Designing a minibinder against a DUF3575 protein

The target is a DUF3575 domain-containing protein from Bacteroidota, and the sequence used here may be a single domain of it. The binding site consists mainly of two strands and the turn between them, with a neighboring loop to one side.

Target sequence: MIPVLLFTVSTLALAQESAQSDKTKLNAGCTFSLNSNGISSIPSFSLGAPAIIAAPSFTLGRFNYEPVLAYDLDIQPWFIDNWFRYKIVDKQRFEFRTGVNFSMYFSDYKLPDETVLQGQRYWVAEFTAIYKPSSASYLSGACWIDRGQDAGTIDGLYFSIMGERSEIGIGKSFLLAANLHLFYIDYNGNNDGLFISPKLTTSLKNKPFALFFHVIQAITGNITPFPGFSWNMGIAYSL

Starting binder, 75 residues: SRESKSQQASLNEFKERFGDENPPDVEEAERLFREYWELLDAPDADSPENRRRRAELAERIKAIFRRNLKWYFRR

Here is the predicted structure of the unmutated complex.
Amino acid sequence: MIPVLLFTVSTLALAQESAQSDKTKLNAGCTFSLNSNGISSIPSFSLGAPAIIAAPSFTLGRFNYEPVLAYDLDIQPWFIDNWFRYKIVDKQRFEFRTGVNFSMYFSDYKLPDETVLQGQRYWVAEFTAIYKPSSASYLSGACWIDRGQDAGTIDGLYFSIMGERSEIGIGKSFLLAANLHLFYIDYNGNNDGLFISPKLTTSLKNKPFALFFHVIQAITGNITPFPGFSWNMGIAYSL
Amino acid sequence: SRESKSQQASLNEFKERFGDENPPDVEEAERLFREYWELLDAPDADSPENRRRRAELAERIKAIFRRNLKWYFRR
Repeated sequence: MIPVLLFTVSTLALAQESAQSDKTKLNAGCTFSLNSNGISSIPSFSLGAPAIIAAPSFTLGRFNYEPVLAYDLDIQPWFIDNWFRYKIVDKQRFEFRTGVNFSMYFSDYKLPDETVLQGQRYWVAEFTAIYKPSSASYLSGACWIDRGQDAGTIDGLYFSIMGERSEIGIGKSFLLAANLHLFYIDYNGNNDGLFISPKLTTSLKNKPFALFFHVIQAITGNITPFPGFSWNMGIAYSL
Repeated sequence: SRESKSQQASLNEFKERFGDENPPDVEEAERLFREYWELLDAPDADSPENRRRRAELAERIKAIFRRNLKWYFRR
């Protein structure tokens, strides 16, 4: 089960990476974020507390390695993703790619006389199609197929549509990006939900800082208790 | 208490994740935790008998979690 926040970060990297195709040059970057609330598309995988996330990105031609390292403020792991992605189709206005993720989700158990941190392993397959009508906009669709590898893990299916418009000027110093994410999840074949998730990001022109606000609203589904509404606000720094 | 509230949250997560896979262990863990909390909140919580019984319950609770979690880190 992969948090939606990380998918949003990866989508921003996708829009930027479409212009780079030199197979002999490694391109690397990293985005750090401080989050008021660690929220996930899968409600039971939400942290529900402030979080720090590091999202390195390594690109070599059509290949992308996009790990995500997520922690609470005491540096306890929340989850770790290892996304390996490949651009099957890489055109100026269109991209189709596939990926695989080896993911770990962490649970903290408070027992008498000790605390135990358990890791849960997942393999995820990803398929993504991206339409890029301009350098500042995209529309994408994606599918994830999640398979838990440990006792107490779950299998999942995820379908999404996402649209973004970025580089909207506000005055002389600020840029705005607006993102809308509509997604469907299915938990073990009988516990599903449809969600809408807007995100607004403001940044200083030519600076590595961004401020963002992000909402996840359940529209309908069979998840119990019903997930309802969650939100997150944060600061990002990109290298 | 704060200890029992954080332990209750852990028990709830354990029930959610293992309730279908190992119902007997989940039921036993819940029973042992409730007895542990009753002893912790009792007027004689500081007595040697109470402390010995809580220690016994603690070891049984940990054994149940260890055999279900499979791999984990102690802290």

All structures and binding effects here are computed rather than measured, so they may be mistaken.

The binder has three helices and a terminal strand. The helices surround target residues Y109 to P112, while the strand pairs with the backbone of target T115 and L117. Each design makes substitutions in the incumbent, the best binder so far, and is compared with it.

The first design combines S10A, E13W and W71F. Binder S10 and E13 both touch target Y109 and hydrogen-bond to the target's K110 backbone and S107, respectively. Binder W71 lies against target M104, G119 and R121 and hydrogen-bonds to D150. Against the target, this variant is predicted to perform far worse than the incumbent. It has no reliable bound structure, so the damage cannot be traced to any one substitution.

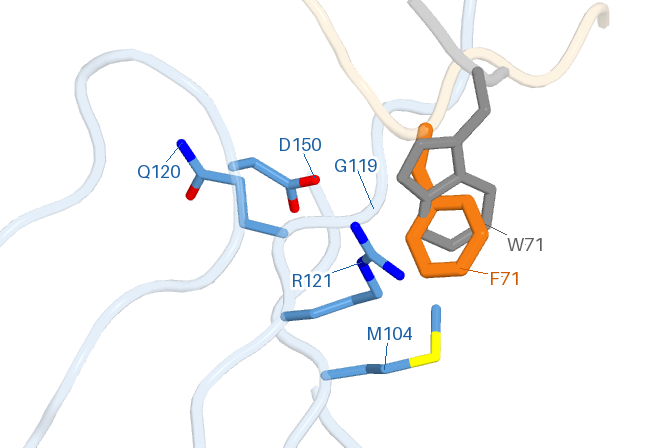
Binder W71F beside target M104, G119, R121 and D150, with the old side chain in gray, the new one in orange and target residues in blue. Here and below, any dashes link polar atoms that lie close in one sampled model; the text goes by what most predictions agree on, which may be fewer bonds.

Next come F18T and L69M. F18, in the first helix, rests on target A151 and G152, while L69, in the loop before the strand, touches target Y109 and Q118. With these substitutions, the binder is expected to grip the target less well. M69 adds target V116 to its neighbors, but T18 makes no lasting contact, and binder E21 loses its hydrogen bond to target G152. Threonine may be too short to reach that loop.

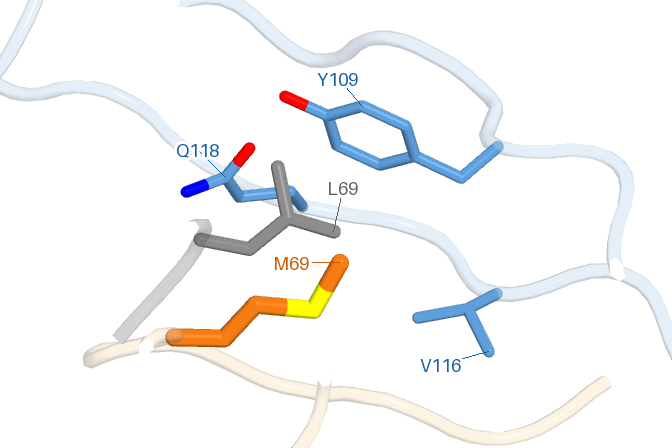
Binder L69M with target Y109, V116 and Q118.

F65R alters a third-helix residue that sits against target Y109 and L111. Once it is present, the predicted hold loosens greatly. No dependable binding arrangement emerges, probably because a charged group is a poor replacement for a ring in this hydrophobic patch.

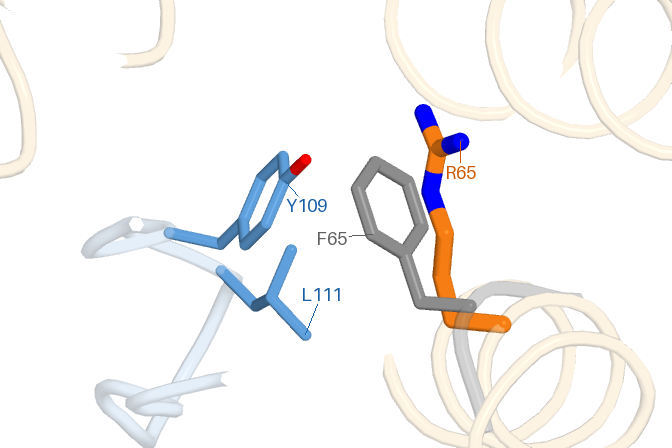
Binder F65R, laid onto the earlier design's pose, with target Y109 and L111.

E13W returns alongside L69G and F73K. Binder E13 contacts target S107 and Y109, L69 contacts target Y109 and Q118, and F73 pairs its backbone with target L117. This variant is probably much looser than the incumbent, according to the prediction. Its placement is uncertain, though glycine would remove the side-chain packing at position 69 and tryptophan might crowd position 13.

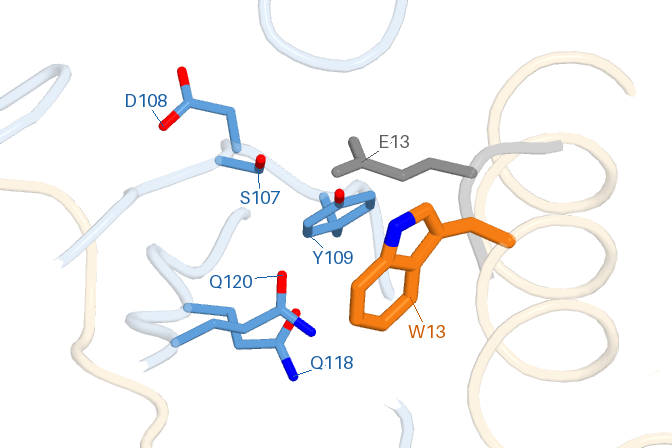
Binder E13W with target S107, Y109 and Q118.

K62A and F73I replace a third-helix lysine lying along target L111 and E114 and the strand residue paired with target L117. The computed performance is on par with the incumbent's. A62 only grazes its neighbors, while I73 keeps the backbone hydrogen bond. Small gains elsewhere, such as binder Q7 meeting target P112, may offset the lost packing. The starting binder remains the incumbent.

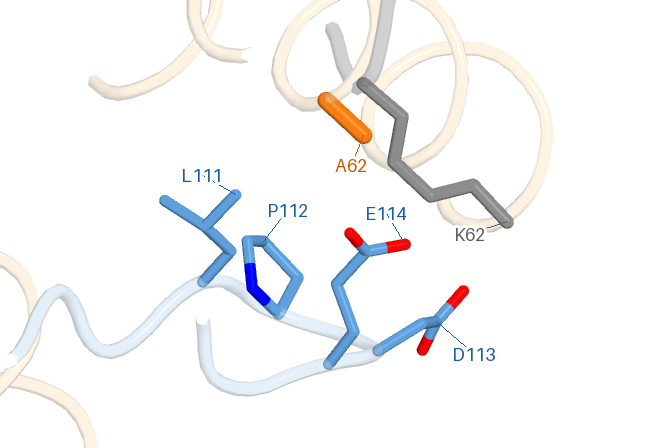
Binder K62A with target L111, P112 and E114.

Another design makes S6E, K62R and L69F. Binder S6 touches target K110, K62 touches target L111 and E114, and L69 touches target Y109 and Q118. The modelled grip improves, and all three substitutions are carried forward. E6 stays against target K110. R62 adds a salt bridge to target E114 and a hydrogen bond to the P112 backbone, and F69 extends its packing to target V116. Arginine's broad bonding group and phenylalanine's larger surface are both plausible contributors, but their effects are not separated.

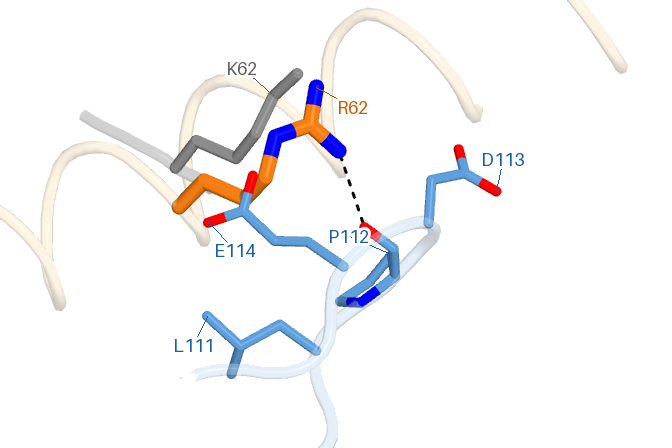
Binder K62R with target L111, P112, D113 and E114.

Q7L and F73A change a glutamine that skims target K110 to P112 and a phenylalanine that now both pairs with and leans on target L117. With the pair present, the hold is predicted to loosen. L7 settles against target L111 and P112, while A73 keeps the backbone bond but gives up the side-chain packing. That loss, or the vanished salt bridge from binder R62 to target E114, may outweigh the gain.

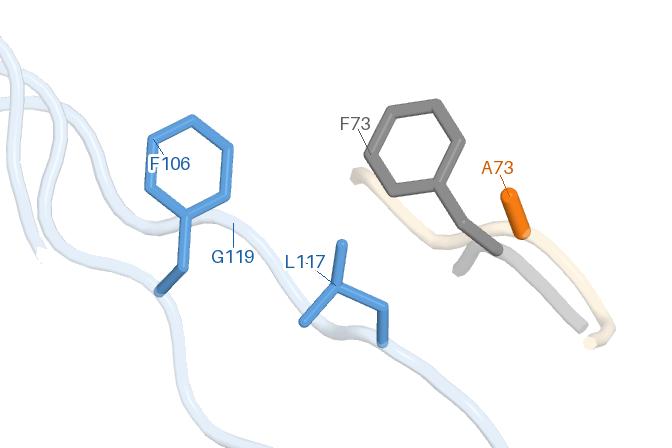
Binder F73A with target F106, L117 and G119.

E21Q is then paired with W71F. Binder E21 touches target A151 and hydrogen-bonds to the G152 backbone, while W71 covers target M104, G119 and R121 and bonds to D150. The prediction flags this design as probably tighter, and it becomes the incumbent. Q21 preserves the glutamate's contacts, and F71 keeps the packing but loses the bond to target D150, which is evidently dispensable here. The contacts do not explain the gain, although removing a negative charge near that aspartate could help.

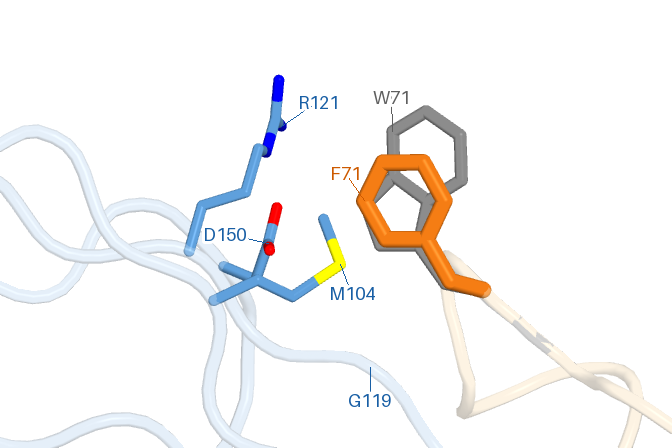
Binder W71F with target M104, G119, R121 and D150.

E13L changes a first-helix glutamate that, in the incumbent, simply rests on target Y109. Against the target, the variant is predicted to perform better, and L13 is kept. Leucine occupies the same spot, where a compact nonpolar side chain probably suits the tyrosine ring better than a carboxylate does. Nearby, binder E16 and R17 gain hydrogen bonds to target S44, and R17 also bonds to target S107, although binder R62 loses its salt bridge.

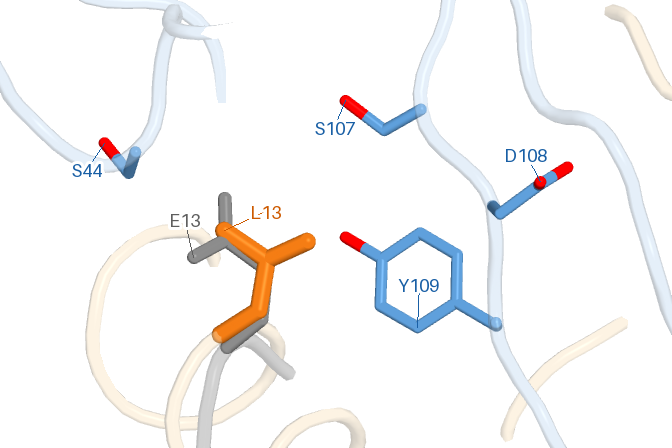
Binder E13L with target S44, S107 and Y109.

F18Y, F69E and K70E come together. Binder F18 sits on target A151 and G152, F69 covers target Y109, V116 and Q118, and K70 lies near the similarly charged target R121. With these changes, the binder is expected to grip far less well. Y18 and E69 form hydrogen bonds to target A151 and Y109, respectively, and E70 touches target D150. However, E69 no longer reaches target V116, and the bonds to target S44 disappear. The new polar contacts probably fail to repay the loss of a hydrophobic ring.

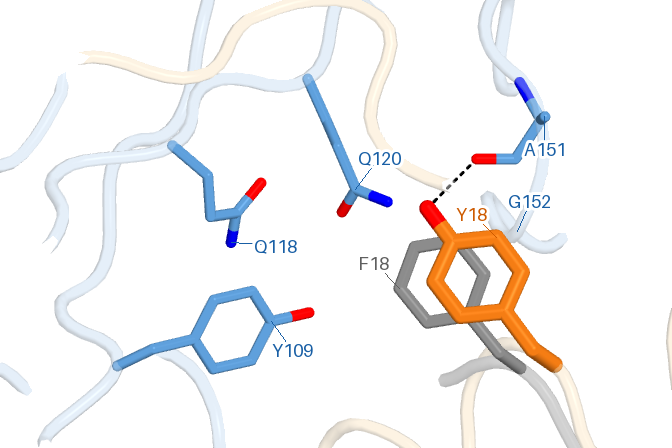
Binder F18Y with target Y109, A151 and G152.

F14W and F69Y enlarge two rings: F14 only brushes target Y109, while F69 packs against target Y109, V116 and Q118. Provided both substitutions are present, the computed hold loosens sharply. W14 gains no real contact, and Y69 retains only target Q118. The extra bulk may shift the binder, since its R17 and Q21 also lose packing on target G152 and A151.

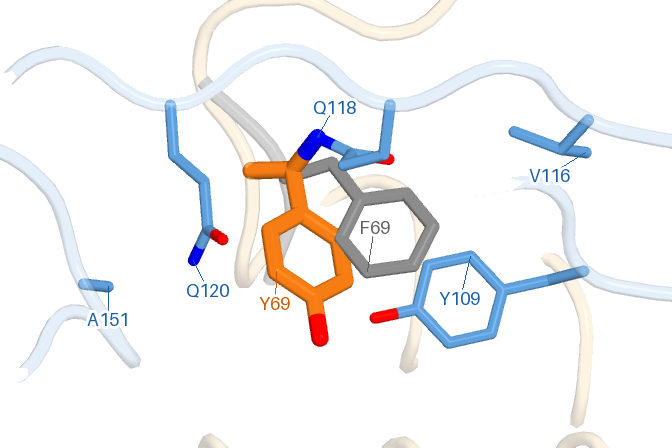
Binder F69Y with target Y109, V116 and Q118.

F71Y adds a hydroxyl to the strand residue lying against target M104, G119 and R121. In the prediction, this design is probably indistinguishable from the incumbent, which stays. Y71 keeps the packing and adds a hydrogen bond to target R121. That bond may do little more than replace interactions with water.

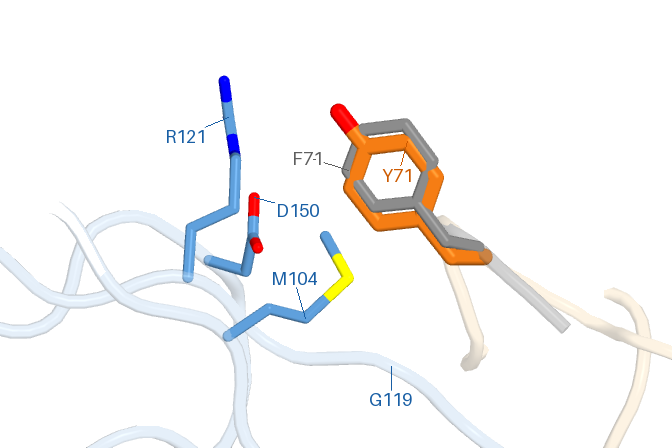
Binder F71Y with target M104, G119 and R121.

S10R, A58I and F73E follow. Binder S10 fits against target Y109 and bonds to the K110 backbone, A58 touches target P112, and F73 pairs with target L117. The variant is predicted to perform far worse than the incumbent. No convincing complex forms. Crowding where two small residues sat is a possible cause, as is the new charge on the strand.

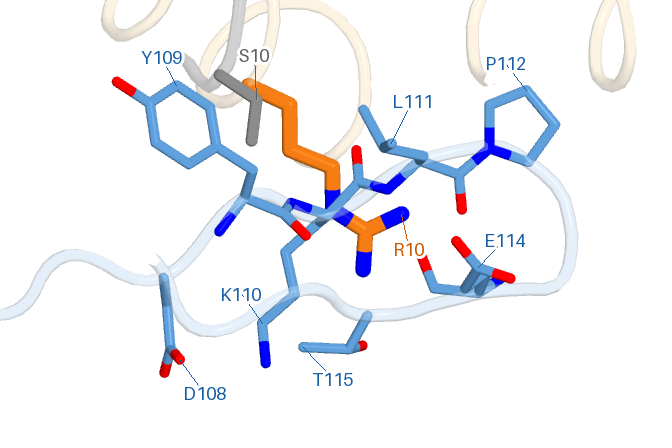
Binder S10R, laid onto the earlier design's pose, with target Y109, K110 and L111.

F65L revisits the ring against target Y109 and L111. With leucine there, the modelled grip is weaker. L65 touches the same residues, so the difference probably lies in how fully it fills the space. Together with the larger penalty for arginine, this suggests that both hydrophobicity and shape matter here.

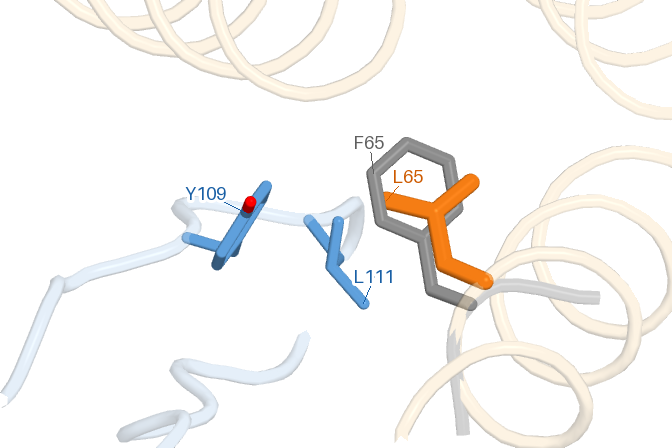
Binder F65L with target Y109 and L111.

The next design carries S10W, F69M and F73Y. Binder S10 bonds to the target's K110 backbone, F69 spans target Y109, V116 and Q118, and F73 pairs with target L117. The hold is expected to loosen considerably. W10 reaches target L111 but loses the serine's hydrogen bond, M69 loses target V116, and Y73 preserves the pairing. Either loss could contribute.

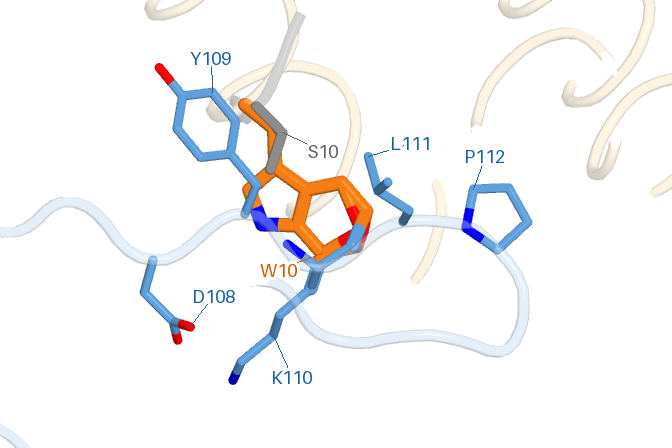
Binder S10W with target Y109, K110 and L111.

F69Y now appears alone, changing the ring that contacts target Y109, V116 and Q118. The prediction marks it as probably looser than the incumbent. Y69 hydrogen-bonds to target Y109 but leaves V116, and binder R66 loses its salt bridge to target E114. Accommodating the hydroxyl seems to cost more in packing than its bond returns.

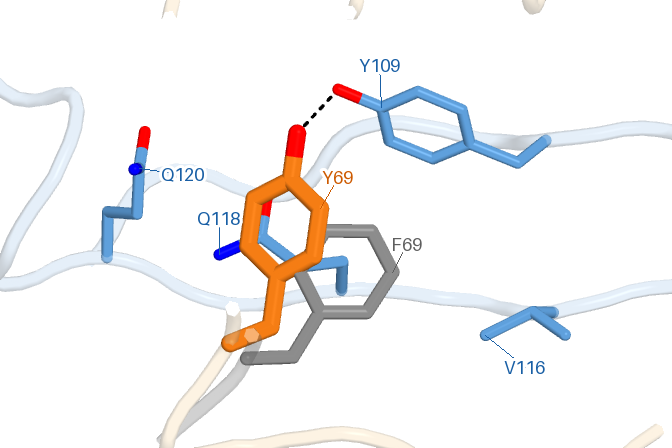
Binder F69Y with target Y109, V116 and Q118.

S10W and F18W replace the serine bonded to target K110 and the ring on target A151 and G152. Against the target, predicted performance is far worse. W18 keeps the old ring's partners, while W10 touches target D108 but again lacks the backbone bond. Binder E6 leaves target K110 and the bonds to target S44 vanish, suggesting that the added bulk displaces the first helix.

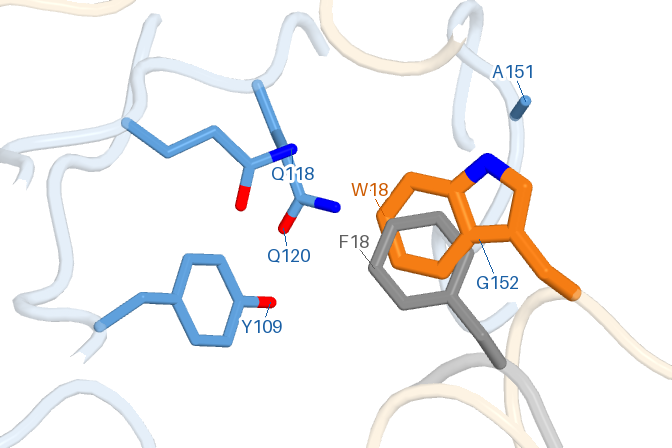
Binder F18W with target Y109, A151 and G152.

R17E, F71Y and R75K are combined. Binder R17 hydrogen-bonds to target S44, S107 and Q120 and touches F45 and G152. Binder F71 lies on target M104, G119 and R121, and R75 contacts target Q76 and T115 and forms a salt bridge with D108. With this set, the computed grip is weaker. E17 trades the arginine's hydrogen bonds for ones to target Y109 and Q118, K75 loses the salt bridge, and Y71 again bonds to target R121. Since F71Y alone makes little difference, the loss of one or both arginines is the likelier cause.

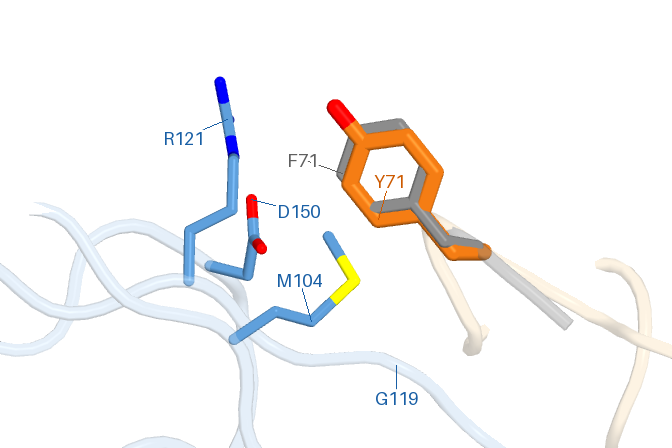
Binder F71Y with target M104, G119 and R121.

The best design overall is the incumbent established by E13L, which also carries S6E, E21Q, K62R, L69F and W71F. It is predicted to bind far better than the starting binder, and its interface is modelled with confidence.

Final binder: SRESKEQQASLNLFKERFGDQNPPDVEEAERLFREYWELLDAPDADSPENRRRRAELAERIRAIFRRNFKFYFRR

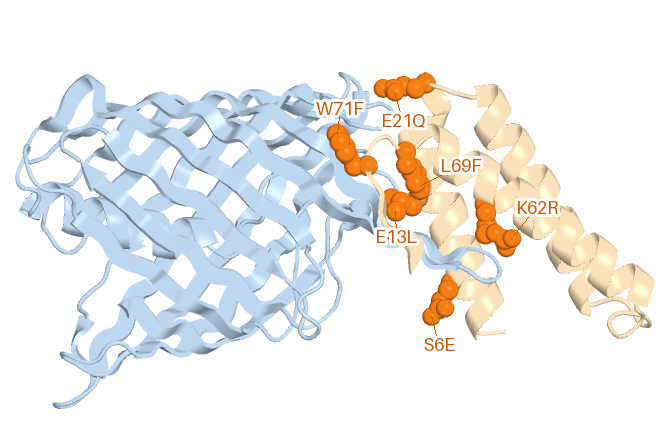
The final complex, with the target in pale blue, the binder in pale orange and side chains that differ from the start as orange spheres.

The predictions favor a hydrophobic cluster around target Y109, L111 and V116, built from leucine at binder position 13 and phenylalanines at 65 and 69. These positions have the clearest support, because each was changed alone. Position 71 accepts phenylalanine or tyrosine against target M104 and R121, while the strand's backbone pairs with target T115, L117 and G119. Binder F33, Y36, A58 and I61 enclose target P112 in the model, though their individual importance is untested.

On weaker evidence from combined substitutions, the predictions favor a small serine at binder position 10 bonding to the target's K110 backbone, phenylalanine at 18 against target A151 and G152, and arginines at 17, 62 and 75 reaching polar partners. They argue against bulk at position 10, charge or a smaller side chain at 65, and a hydroxyl on the ring at 69, even when it brings a new hydrogen bond.